Scientist: The target is a WYL domain-containing protein from Sphingopyxis. Its sequence is: MNIIELAVEALDRAIPLCILYEGKPKTIEVHAVGLSVKDNAPVIRGFQIDGEASRPLPCWALLRVDKIEEAGFGTPTSDAPRPGYVQGDKQMSKIIREIVL
The starting binder is a nanobody, numbered straight along the chain: QVQLVESGGGSVQAGGSLRLSCAASGNVSSLRVMGWFRQGPGKEREGVASILISSGSTYYTDSVKGRFTISQDNAKNTIYLQMNSLKPEDTAMYFCAGLAVEPDSSGIPYRKTYWGRGTQVTVSS

The two are predicted to dock like this:
Amino acid sequence: MNIIELAVEALDRAIPLCILYEGKPKTIEVHAVGLSVKDNAPVIRGFQIDGEASRPLPCWALLRVDKIEEAGFGTPTSDAPRPGYVQGDKQMSKIIREIVL
Amino acid sequence: QVQLVESGGGSVQAGGSLRLSCAASGNVSSLRVMGWFRQGPGKEREGVASILISSGSTYYTDSVKGRFTISQDNAKNTIYLQMNSLKPEDTAMYFCAGLAVEPDSSGIPYRKTYWGRGTQVTVSS
């Protein structure tokens, strides 16, 4: 599976996604997968519950797929959708998969 | 398995109010989101309002904001839709929906949507 396919599966299966992002380990609950409005590159809307972040955990992040070096499934279960989730993410030019409310 | 049973539909004049209820039974601990969809004559089913069970956070489609309120009574595993200032365009079959996370045959979780049978709301001019 490529990273986009893993993220979609993690969303659908309610499993956290464990990633190495710019050399930093992160555990995220995937809420949407799509293309960035900035450059149409693949992005993931995740709720980060563990690992390294520049902000206090837990926190929302929009993560670029091209910066993910490794990805794998974490330990079930993802508690997505989390409070603050916005269906129809305005930072995505196209939504590949999202949690439907 | 989850069962959803709607009630509270009926006929009302424009400007009136109705309150819908949806009671959940069965494996209710698997539910993460409950909400309302509607389908008008000759139209596709559309989302109306939803509530995240654990937090109580709510979401509304734009056409109902300020007029409809979704709420929950977790002791009764029931959600409500208070519909005020009703318009003829609100006429539809209203369906309760529940988004669950359940294990598959191998014990791996997956998301599943459950639907009620619907309750008719008719708003006359």
């Amino acid at each position: 599976m490529n990273i986009i396919e893993l993220a979609v599966e993690a969303l659908d299966r309610a499993i956290p996604l464990c990633i190495l992002y710019e050399g930093k380990p992160k555990t995220i609950e995937v809420h949407a997968v799509g293309l960035s409005v900035k450059d149409n590159a693949p992005v993931i809307r995740g709720f980060q519950i563990d690992g390294e972040a520049s902000r206090p955990l837990p926190c929302w992040a929009l993560l670029r797929v091209d910066k993910i070096e490794e990805a794998g499934f974490g330990t079930p279960t993802s508690d997505a959708p989390r409070p603050g989730y916005v269906q129809g993410d305005k930072q995505m030019s196209k939504i590949i998969r999202e949690i439907v409310l | 398995q989850v069962q959803l049973v709607e009630s509270g539909g009926g006929s009302v004049q424009a400007g009136g109010s109705l309150r819908l209820s949806c009671a959940a039974s069965g494996n209710v601990s698997s539910l993460r989101v409950m909400g309302w969809f509607r389908q008008g004559p000759g139209k596709e089913r559309e989302g109306v309002a939803s509530i995240l069970i654990s937090s109580g956070s709510t979401y509304y489609t734009d056409s109902v904001k300020g007029r409809f309120t979704i709420s929950q009574d977790n002791a009764k595993n029931t959600i409500y839709l208070q519909m005020n200032s009703l318009k003829p365009e609100d006429t539809a079959m209203y369906f309760c929906a529940g988004l669950a996370v359940e294990p598959d045959s191998s014990g791996i979780p997956y998301r599943k949507t459950y639907w009620g049978r619907g309750t008719q709301v008719t708003v006359s001019s």

Colleague: Every structure and every outcome we discuss is computed, so treat the binding effects as model predictions, not experimental findings.

Scientist: The first candidate changes two CDR2 residues, L52G + Y59L. Choose one label: beneficial, detrimental or neutral?

Colleague: Detrimental, by prediction, so the starting design remains the current lead. In that lead, the binder's Leu52 lies against the target's Pro81, Arg82 and Pro83, while Tyr59 hydrogen-bonds to the backbone of Tyr85 and touches Leu101. The model can't settle on a placement for the variant, so its new contacts are unknown. Gly52 has no side chain to cover the prolines and Leu59 can't make a side-chain hydrogen bond, which may be the trouble, though the two mutations aren't separated.

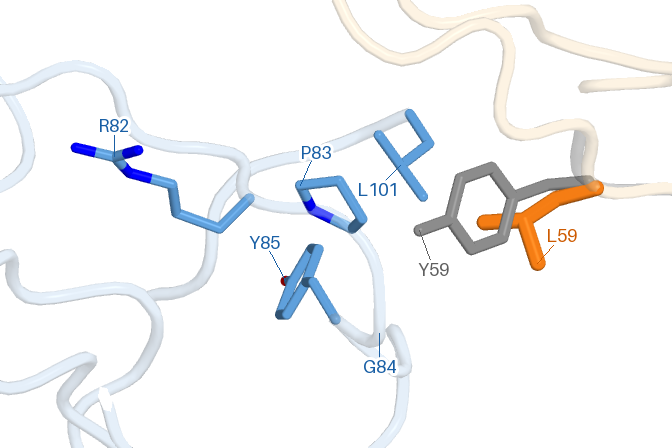
Close-up of Y59L, the variant laid onto the earlier design's pose, with the old side chain gray, the new one orange and target residues including Tyr85 and Leu101 blue. The close-ups each come from a single predicted structure, whose polar contacts are dashed; the text counts only contacts that most of the models share.

Scientist: Next is a CDR3 pair, V101L + P109R. Does it reduce the binder's affinity for the target?

Colleague: Yes, the prediction is that it reduces it, and the lead doesn't change. Val101 sits against the target's Ala14, and Pro109 against Pro76. With both replaced, no dependable placement emerges. One possible reason is that Arg109 puts a positive charge where a nonpolar residue met a proline, but Leu101 could be just as responsible.

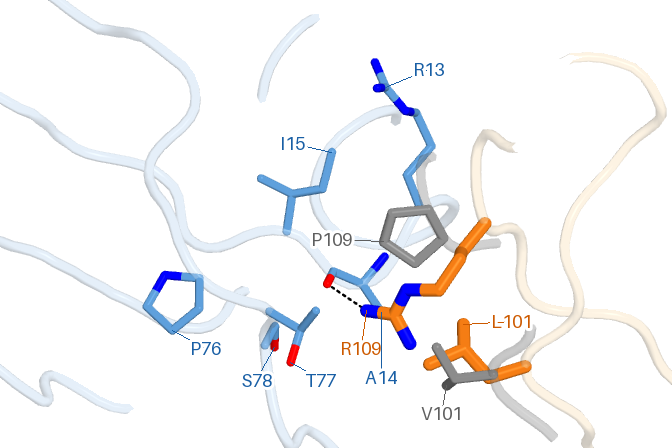
Close-up of P109R and V101L, with target residues including Arg13, Ala14 and Pro76.

Scientist: Suppose someone swapped in Y59T + R111N, one mutation in CDR2 and one in CDR3. Would that be an upgrade for binding?

Colleague: No, a predicted downgrade, and a large one; the current lead stands. Binder Arg111 is heavily engaged: its side chain hydrogen-bonds to the backbone of Leu11 and Ala80, its own backbone pairs with that of Asp12, and it touches Asp12, Ala14 and Ile99. Tyr59 has the Tyr85 and Leu101 contacts. The variant has no reliable modelled placement. Both new side chains are smaller, so they probably can't reach all those partners, but the loss can't be divided between them.

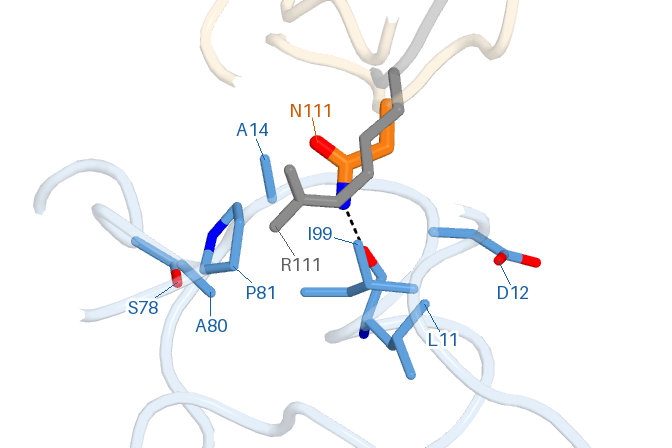
Close-up of R111N, with target residues including Leu11, Asp12 and Ala80.

Scientist: How does L52R + Y110R look for binding? That is one arginine in CDR2 and one in CDR3.

Colleague: Unremarkable, with predicted binding about unchanged, so it isn't carried forward. The binder shifts on the target. Arg52 gives up the Pro81, Arg82 and Pro83 contacts and hydrogen-bonds to the backbone of Asp79 instead. Tyr110 had touched the target's Arg13; Arg110 still does, and adds a salt bridge with Glu9. Meanwhile Val33 leaves Pro81, Tyr59 leaves Leu101 and Val101 leaves Ala14. New polar contacts seem to offset lost nonpolar ones.

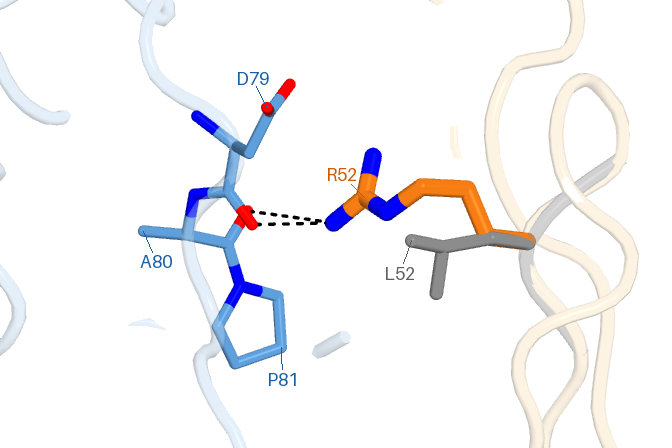
Close-up of L52R, the old binder laid onto the new pose, with target residues Asp79, Ala80 and Pro81.

Scientist: Would you tell me whether the S55R + V101L variant is a gain or a loss for binding, in your view?

Colleague: Seemingly a loss, and a large one on the predictions; the lead is kept. Ser55, in CDR2, only grazes the target's Pro83, while Val101 in CDR3 rests on Ala14. The variant's placement is unresolved. A long, charged arginine may not suit the spot beside Pro83, but Leu101 came along too, so neither mutation can be singled out.

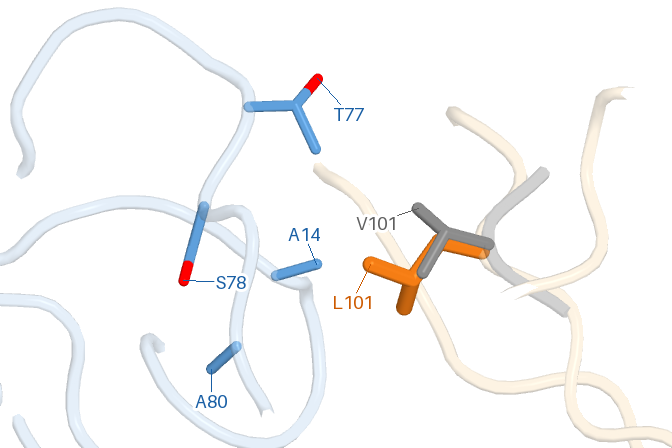
Close-up of V101L, the variant laid onto the earlier design's pose, with target residues including Ala14 and Ala80.

Scientist: Now L99Q + T113K, both in CDR3. Is the interaction with the target likely to be reinforced?

Colleague: Yes, likely reinforced according to the model, and this becomes the current lead. Leu99 had made only slight contact with the target's Ile99 and Val100; Gln99 hydrogen-bonds to the backbone of Val100. Residue 113 goes from no steady contact to a light touch on Val100. Elsewhere, the binder's Arg32 gains a hydrogen bond to the backbone of Ala80, and Pro109 loses Pro76. Glutamine's polar side chain plausibly helps at an exposed backbone, though the lysine's share is unknown.

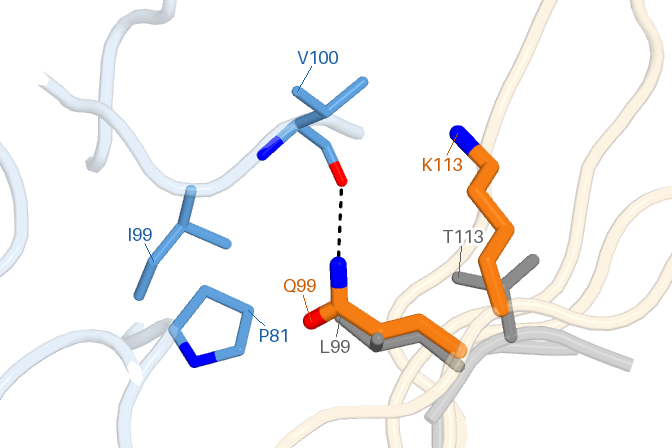
Close-up of L99Q and T113K, with target residues Pro81, Ile99 and Val100.

Scientist: R111G is a single mutation in CDR3. Which label: beneficial, detrimental or neutral?

Colleague: Detrimental, and strongly so in the predictions. The lead keeps Arg111, whose side chain hydrogen-bonds to the backbone of Leu11 and Ala80 and touches Ala14 and Ile99, alongside the backbone pairing with Asp12. Glycine has no side chain to do any of that, and the model no longer finds a trustworthy placement. With nothing else altered, this drop belongs to position 111.

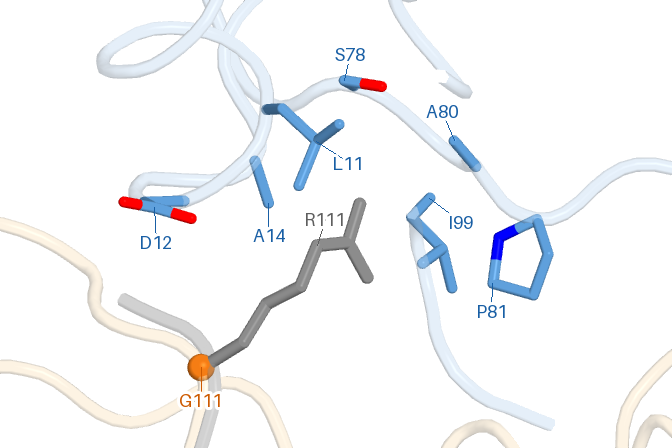
Close-up of R111G, the variant laid onto the earlier design's pose, with target residues including Leu11, Asp12 and Ala80.

Scientist: Does S50M + Y110R, in CDR2 and CDR3, reduce the affinity?

Colleague: Yes, it is expected to reduce it, so the lead holds. Met50 touches the target's Leu101 just as Ser50 did. Arg110 replaces a tyrosine that barely met Asp12 and Arg13, and gains a salt bridge with Glu9 while lying against Arg13. But Tyr59 loses Leu101, Arg111 loses Ala14, and binder Asp104 loses its salt bridge with Arg13. Those losses may outweigh the new bridge; which mutation causes them is unclear.

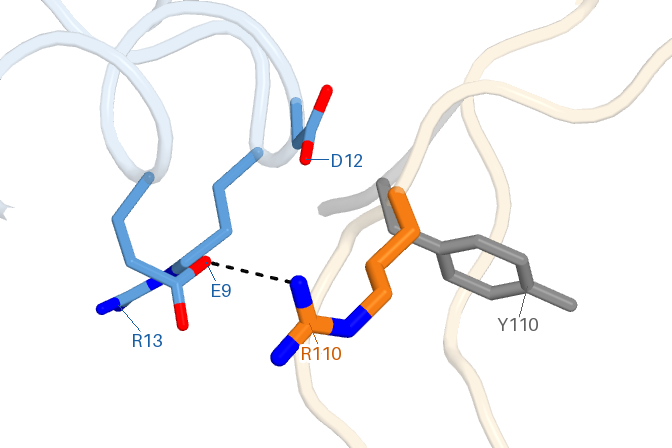
Close-up of Y110R, with target residues Glu9, Asp12 and Arg13.

Scientist: Suppose someone swapped in L52R alone. An upgrade?

Colleague: No, a steep predicted downgrade, and it is set aside. In the current lead, Leu52 covers the target's Pro81, Arg82 and Pro83. The variant yields no placement worth trusting, so the hydrogen bond to Asp79 seen in the earlier pair can't be assumed here. A charged side chain is probably a poor substitute for a nonpolar one against prolines, with the target's own Arg82 nearby. The earlier pair broke even only in a shifted pose.

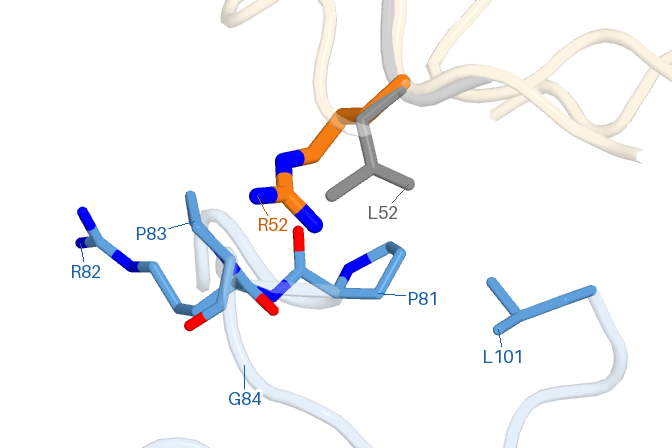
Close-up of L52R, the variant laid onto the earlier design's pose, with target residues including Pro81, Arg82 and Pro83.

Scientist: How does S57W + P109M look, with one mutation in CDR2 and one in CDR3?

Colleague: Promising: predicted binding improves, and this is the new current lead. Ser57 had just brushed the target's Pro83; Trp57 lies against Pro83 and Gly84. Met109 makes only light contact with Asp12 and Arg13, where Pro109 grazed Arg13. The neighbouring Tyr110 now hydrogen-bonds to Glu9 and touches Glu9 and Asp12, while Asp104 loses its salt bridge with Arg13. The added contacts may account for the gain, but they don't show which mutation earned it.

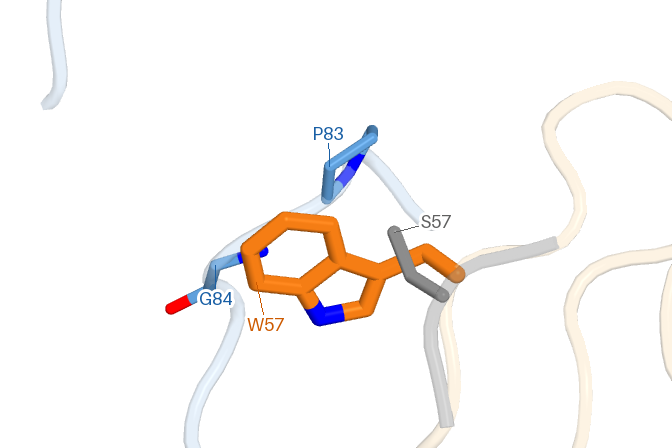
Close-up of S57W, with target residues Pro83 and Gly84.

Scientist: And W57Y + Y110R, a gain or a loss, in your view?

Colleague: Seemingly neither; the model calls it a wash, and the lead stays put. Tyr57 keeps the contacts with the target's Pro83 and Gly84. At 110, tyrosine's hydrogen bond to Glu9 gives way to arginine's salt bridge with the same residue; contact with Arg13 survives, but contact with Asp12 goes. Arg32 also loses its hydrogen bond to the backbone of Ala80. The exchange looks roughly even, perhaps because one polar link to Glu9 replaces another.

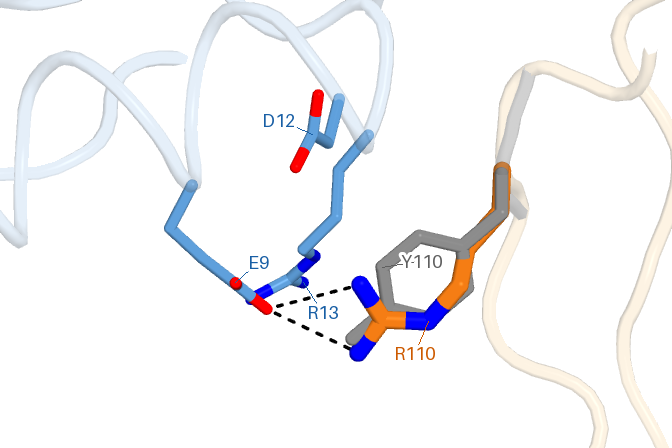
Close-up of Y110R, with target residues Glu9, Asp12 and Arg13.

Scientist: Is the interaction likely to be reinforced by Y110I + R111P, side by side in CDR3?

Colleague: No, likely undermined, and badly, so the lead is unchanged. The modelled binder moves to a different place on the target. Ile110 meets Leu20 and Pro25 instead of Glu9, Asp12 and Arg13; Pro111 touches Cys18, Ile19, Leu20, Glu70 and Ala71, and the hydrogen bonds of Arg111 vanish. Neither new side chain can hydrogen-bond, which may be why the original site is lost. The pair doesn't reveal each mutation's share.

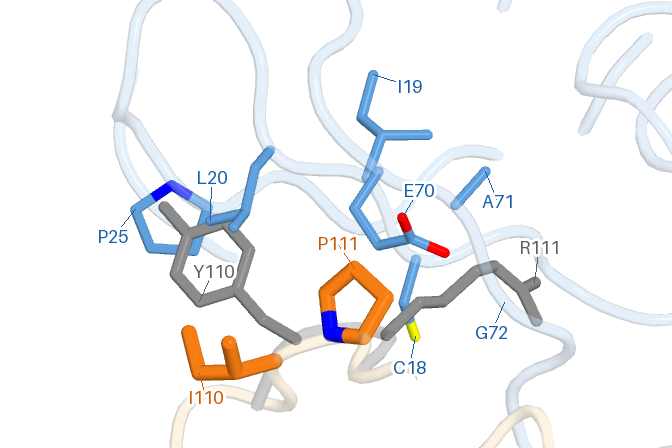
Close-up of R111P and Y110I, the old binder laid onto the new pose, with target residues including Leu20, Pro25 and Glu70.

Scientist: W57T is on its own in CDR2. Beneficial, detrimental or neutral?

Colleague: Beneficial, by prediction, and it becomes the current lead. Trp57 lay against the target's Pro83 and Gly84; Thr57 only skims Pro83, and Leu52 loses its contact with Arg82. Contacts fall while the predicted result rises, so they don't explain the gain. What the single change does show is that the model prefers threonine to tryptophan here.

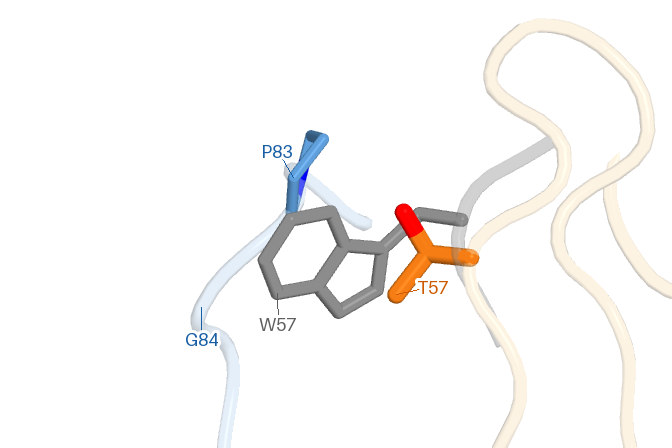
Close-up of W57T, with target residues Pro83 and Gly84.

Scientist: Does T57D + I108F, in CDR2 and CDR3, reduce the affinity?

Colleague: Yes, greatly, on the model's reckoning; the lead is retained. Asp57 does gain contact with the target's Pro83 and a hydrogen bond to the backbone of Gly84, and Phe108 stays against Arg13 as Ile108 did. But Tyr59 gives up its hydrogen bond to Tyr85 and its contact with Leu101, touching Gln87 instead, and Ser50 also leaves Leu101. Losing those anchors probably costs more than Asp57 adds, though either mutation could be the cause.

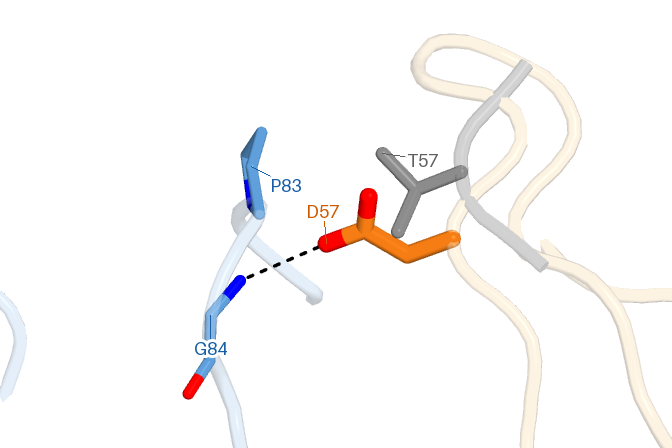
Close-up of T57D, with target residues Pro83 and Gly84.

Scientist: Suppose someone swapped in T57Y by itself. An upgrade?

Colleague: No, a predicted downgrade, and threonine stays in the lead. Tyr57 makes fuller contact with the target's Pro83 than Thr57 does, and Lys113 gains contact with Val100. Nothing in the contacts accounts for the drop. It does agree with the W57T result: a large aromatic side chain at 57 adds contact without adding predicted affinity.

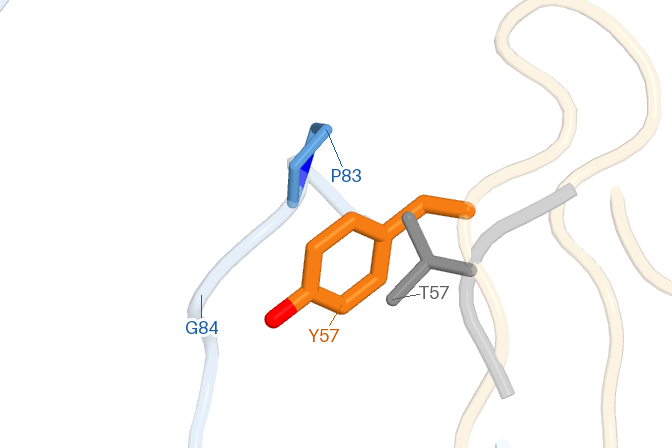
Close-up of T57Y, with target residues Pro83 and Gly84.

Scientist: How does Y59F + R111S look, in CDR2 and CDR3?

Colleague: Poor; predicted binding deteriorates sharply, and the lead remains. Phe59 keeps the aromatic ring but lacks the hydroxyl, so it can't hydrogen-bond to the target's Tyr85 backbone. Ser111 is small and uncharged where Arg111 reached Leu11, Ala80, Ala14 and Ile99. No believable placement results. Given R111G, the change at 111 could be enough on its own, leaving the effect of Phe59 open.

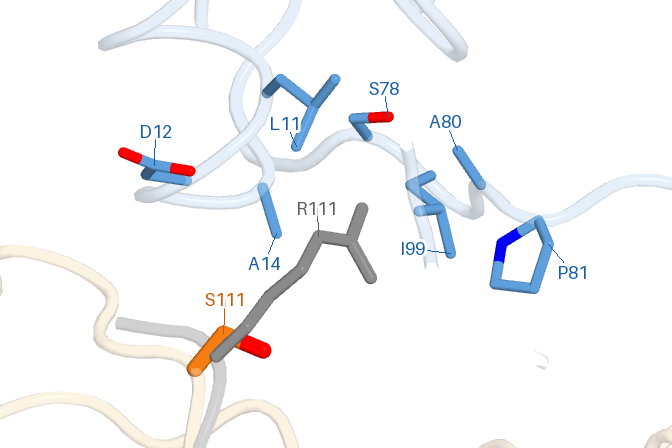
Close-up of R111S, the variant laid onto the earlier design's pose, with target residues including Leu11, Asp12 and Ala80.

Scientist: M109P + Y110R, neighbours in CDR3: a gain or a loss?

Colleague: Seemingly a loss in the predictions, so the lead is not replaced. Pro109 forms a hydrogen bond to Arg13 through its own backbone, Arg110 trades tyrosine's hydrogen bond with Glu9 for a salt bridge, and Asp104 regains its salt bridge with Arg13. Against that, Arg110 sits close to the target's Arg13, and two positive charges repel. That may offset the gains, although losing Met109 could matter too.

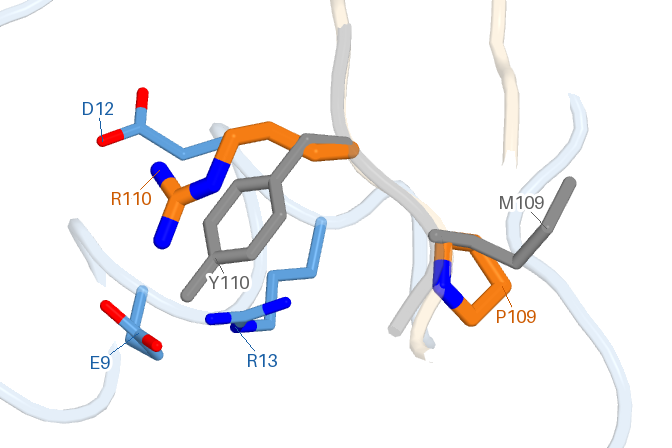
Close-up of Y110R and M109P, with target residues Glu9, Asp12 and Arg13.

Scientist: Which design is the overall best?

Colleague: The one W57T produced. It differs from the start by S57T, L99Q, P109M and T113K, and is predicted to bind far better.
Its sequence is: QVQLVESGGGSVQAGGSLRLSCAASGNVSSLRVMGWFRQGPGKEREGVASILISSGTTYYTDSVKGRFTISQDNAKNTIYLQMNSLKPEDTAMYFCAGQAVEPDSSGIMYRKKYWGRGTQVTVSS

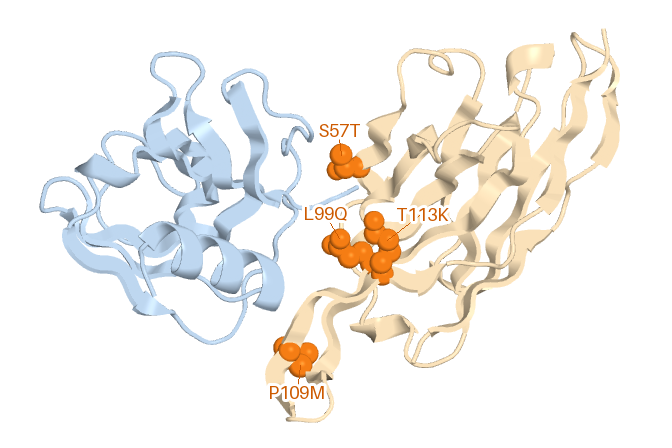
The whole final complex, target pale blue and binder pale orange, with the side chains that differ from the start as orange spheres.

Scientist: So what does this target want from a binder?

Colleague: Above all, the predictions favor an arginine at 111, reaching the backbone of Leu11 and Ala80. Asparagine, glycine, proline and serine all fare far worse there, and glycine does so alone. At 52 they favor a nonpolar side chain against Pro81 and Pro83; arginine alone is very costly. Tyrosine at 59 looks valuable for Tyr85 and Leu101, but its replacements were only tried alongside other mutations.

At 110, tyrosine suits Glu9, Asp12 and Arg13. Arginine gains a salt bridge yet never comes out ahead in four pairings, so avoid counting on that bridge alone. Valine at 101 against Ala14 seems worth keeping, since both pairs containing leucine lose. At 57, choose threonine over tryptophan or tyrosine; more contact there isn't better. Glutamine at 99, for the backbone of Val100, is a reasonable choice, but its benefit arrived with Lys113, just as Met109's arrived with Trp57. Those shares remain unsettled.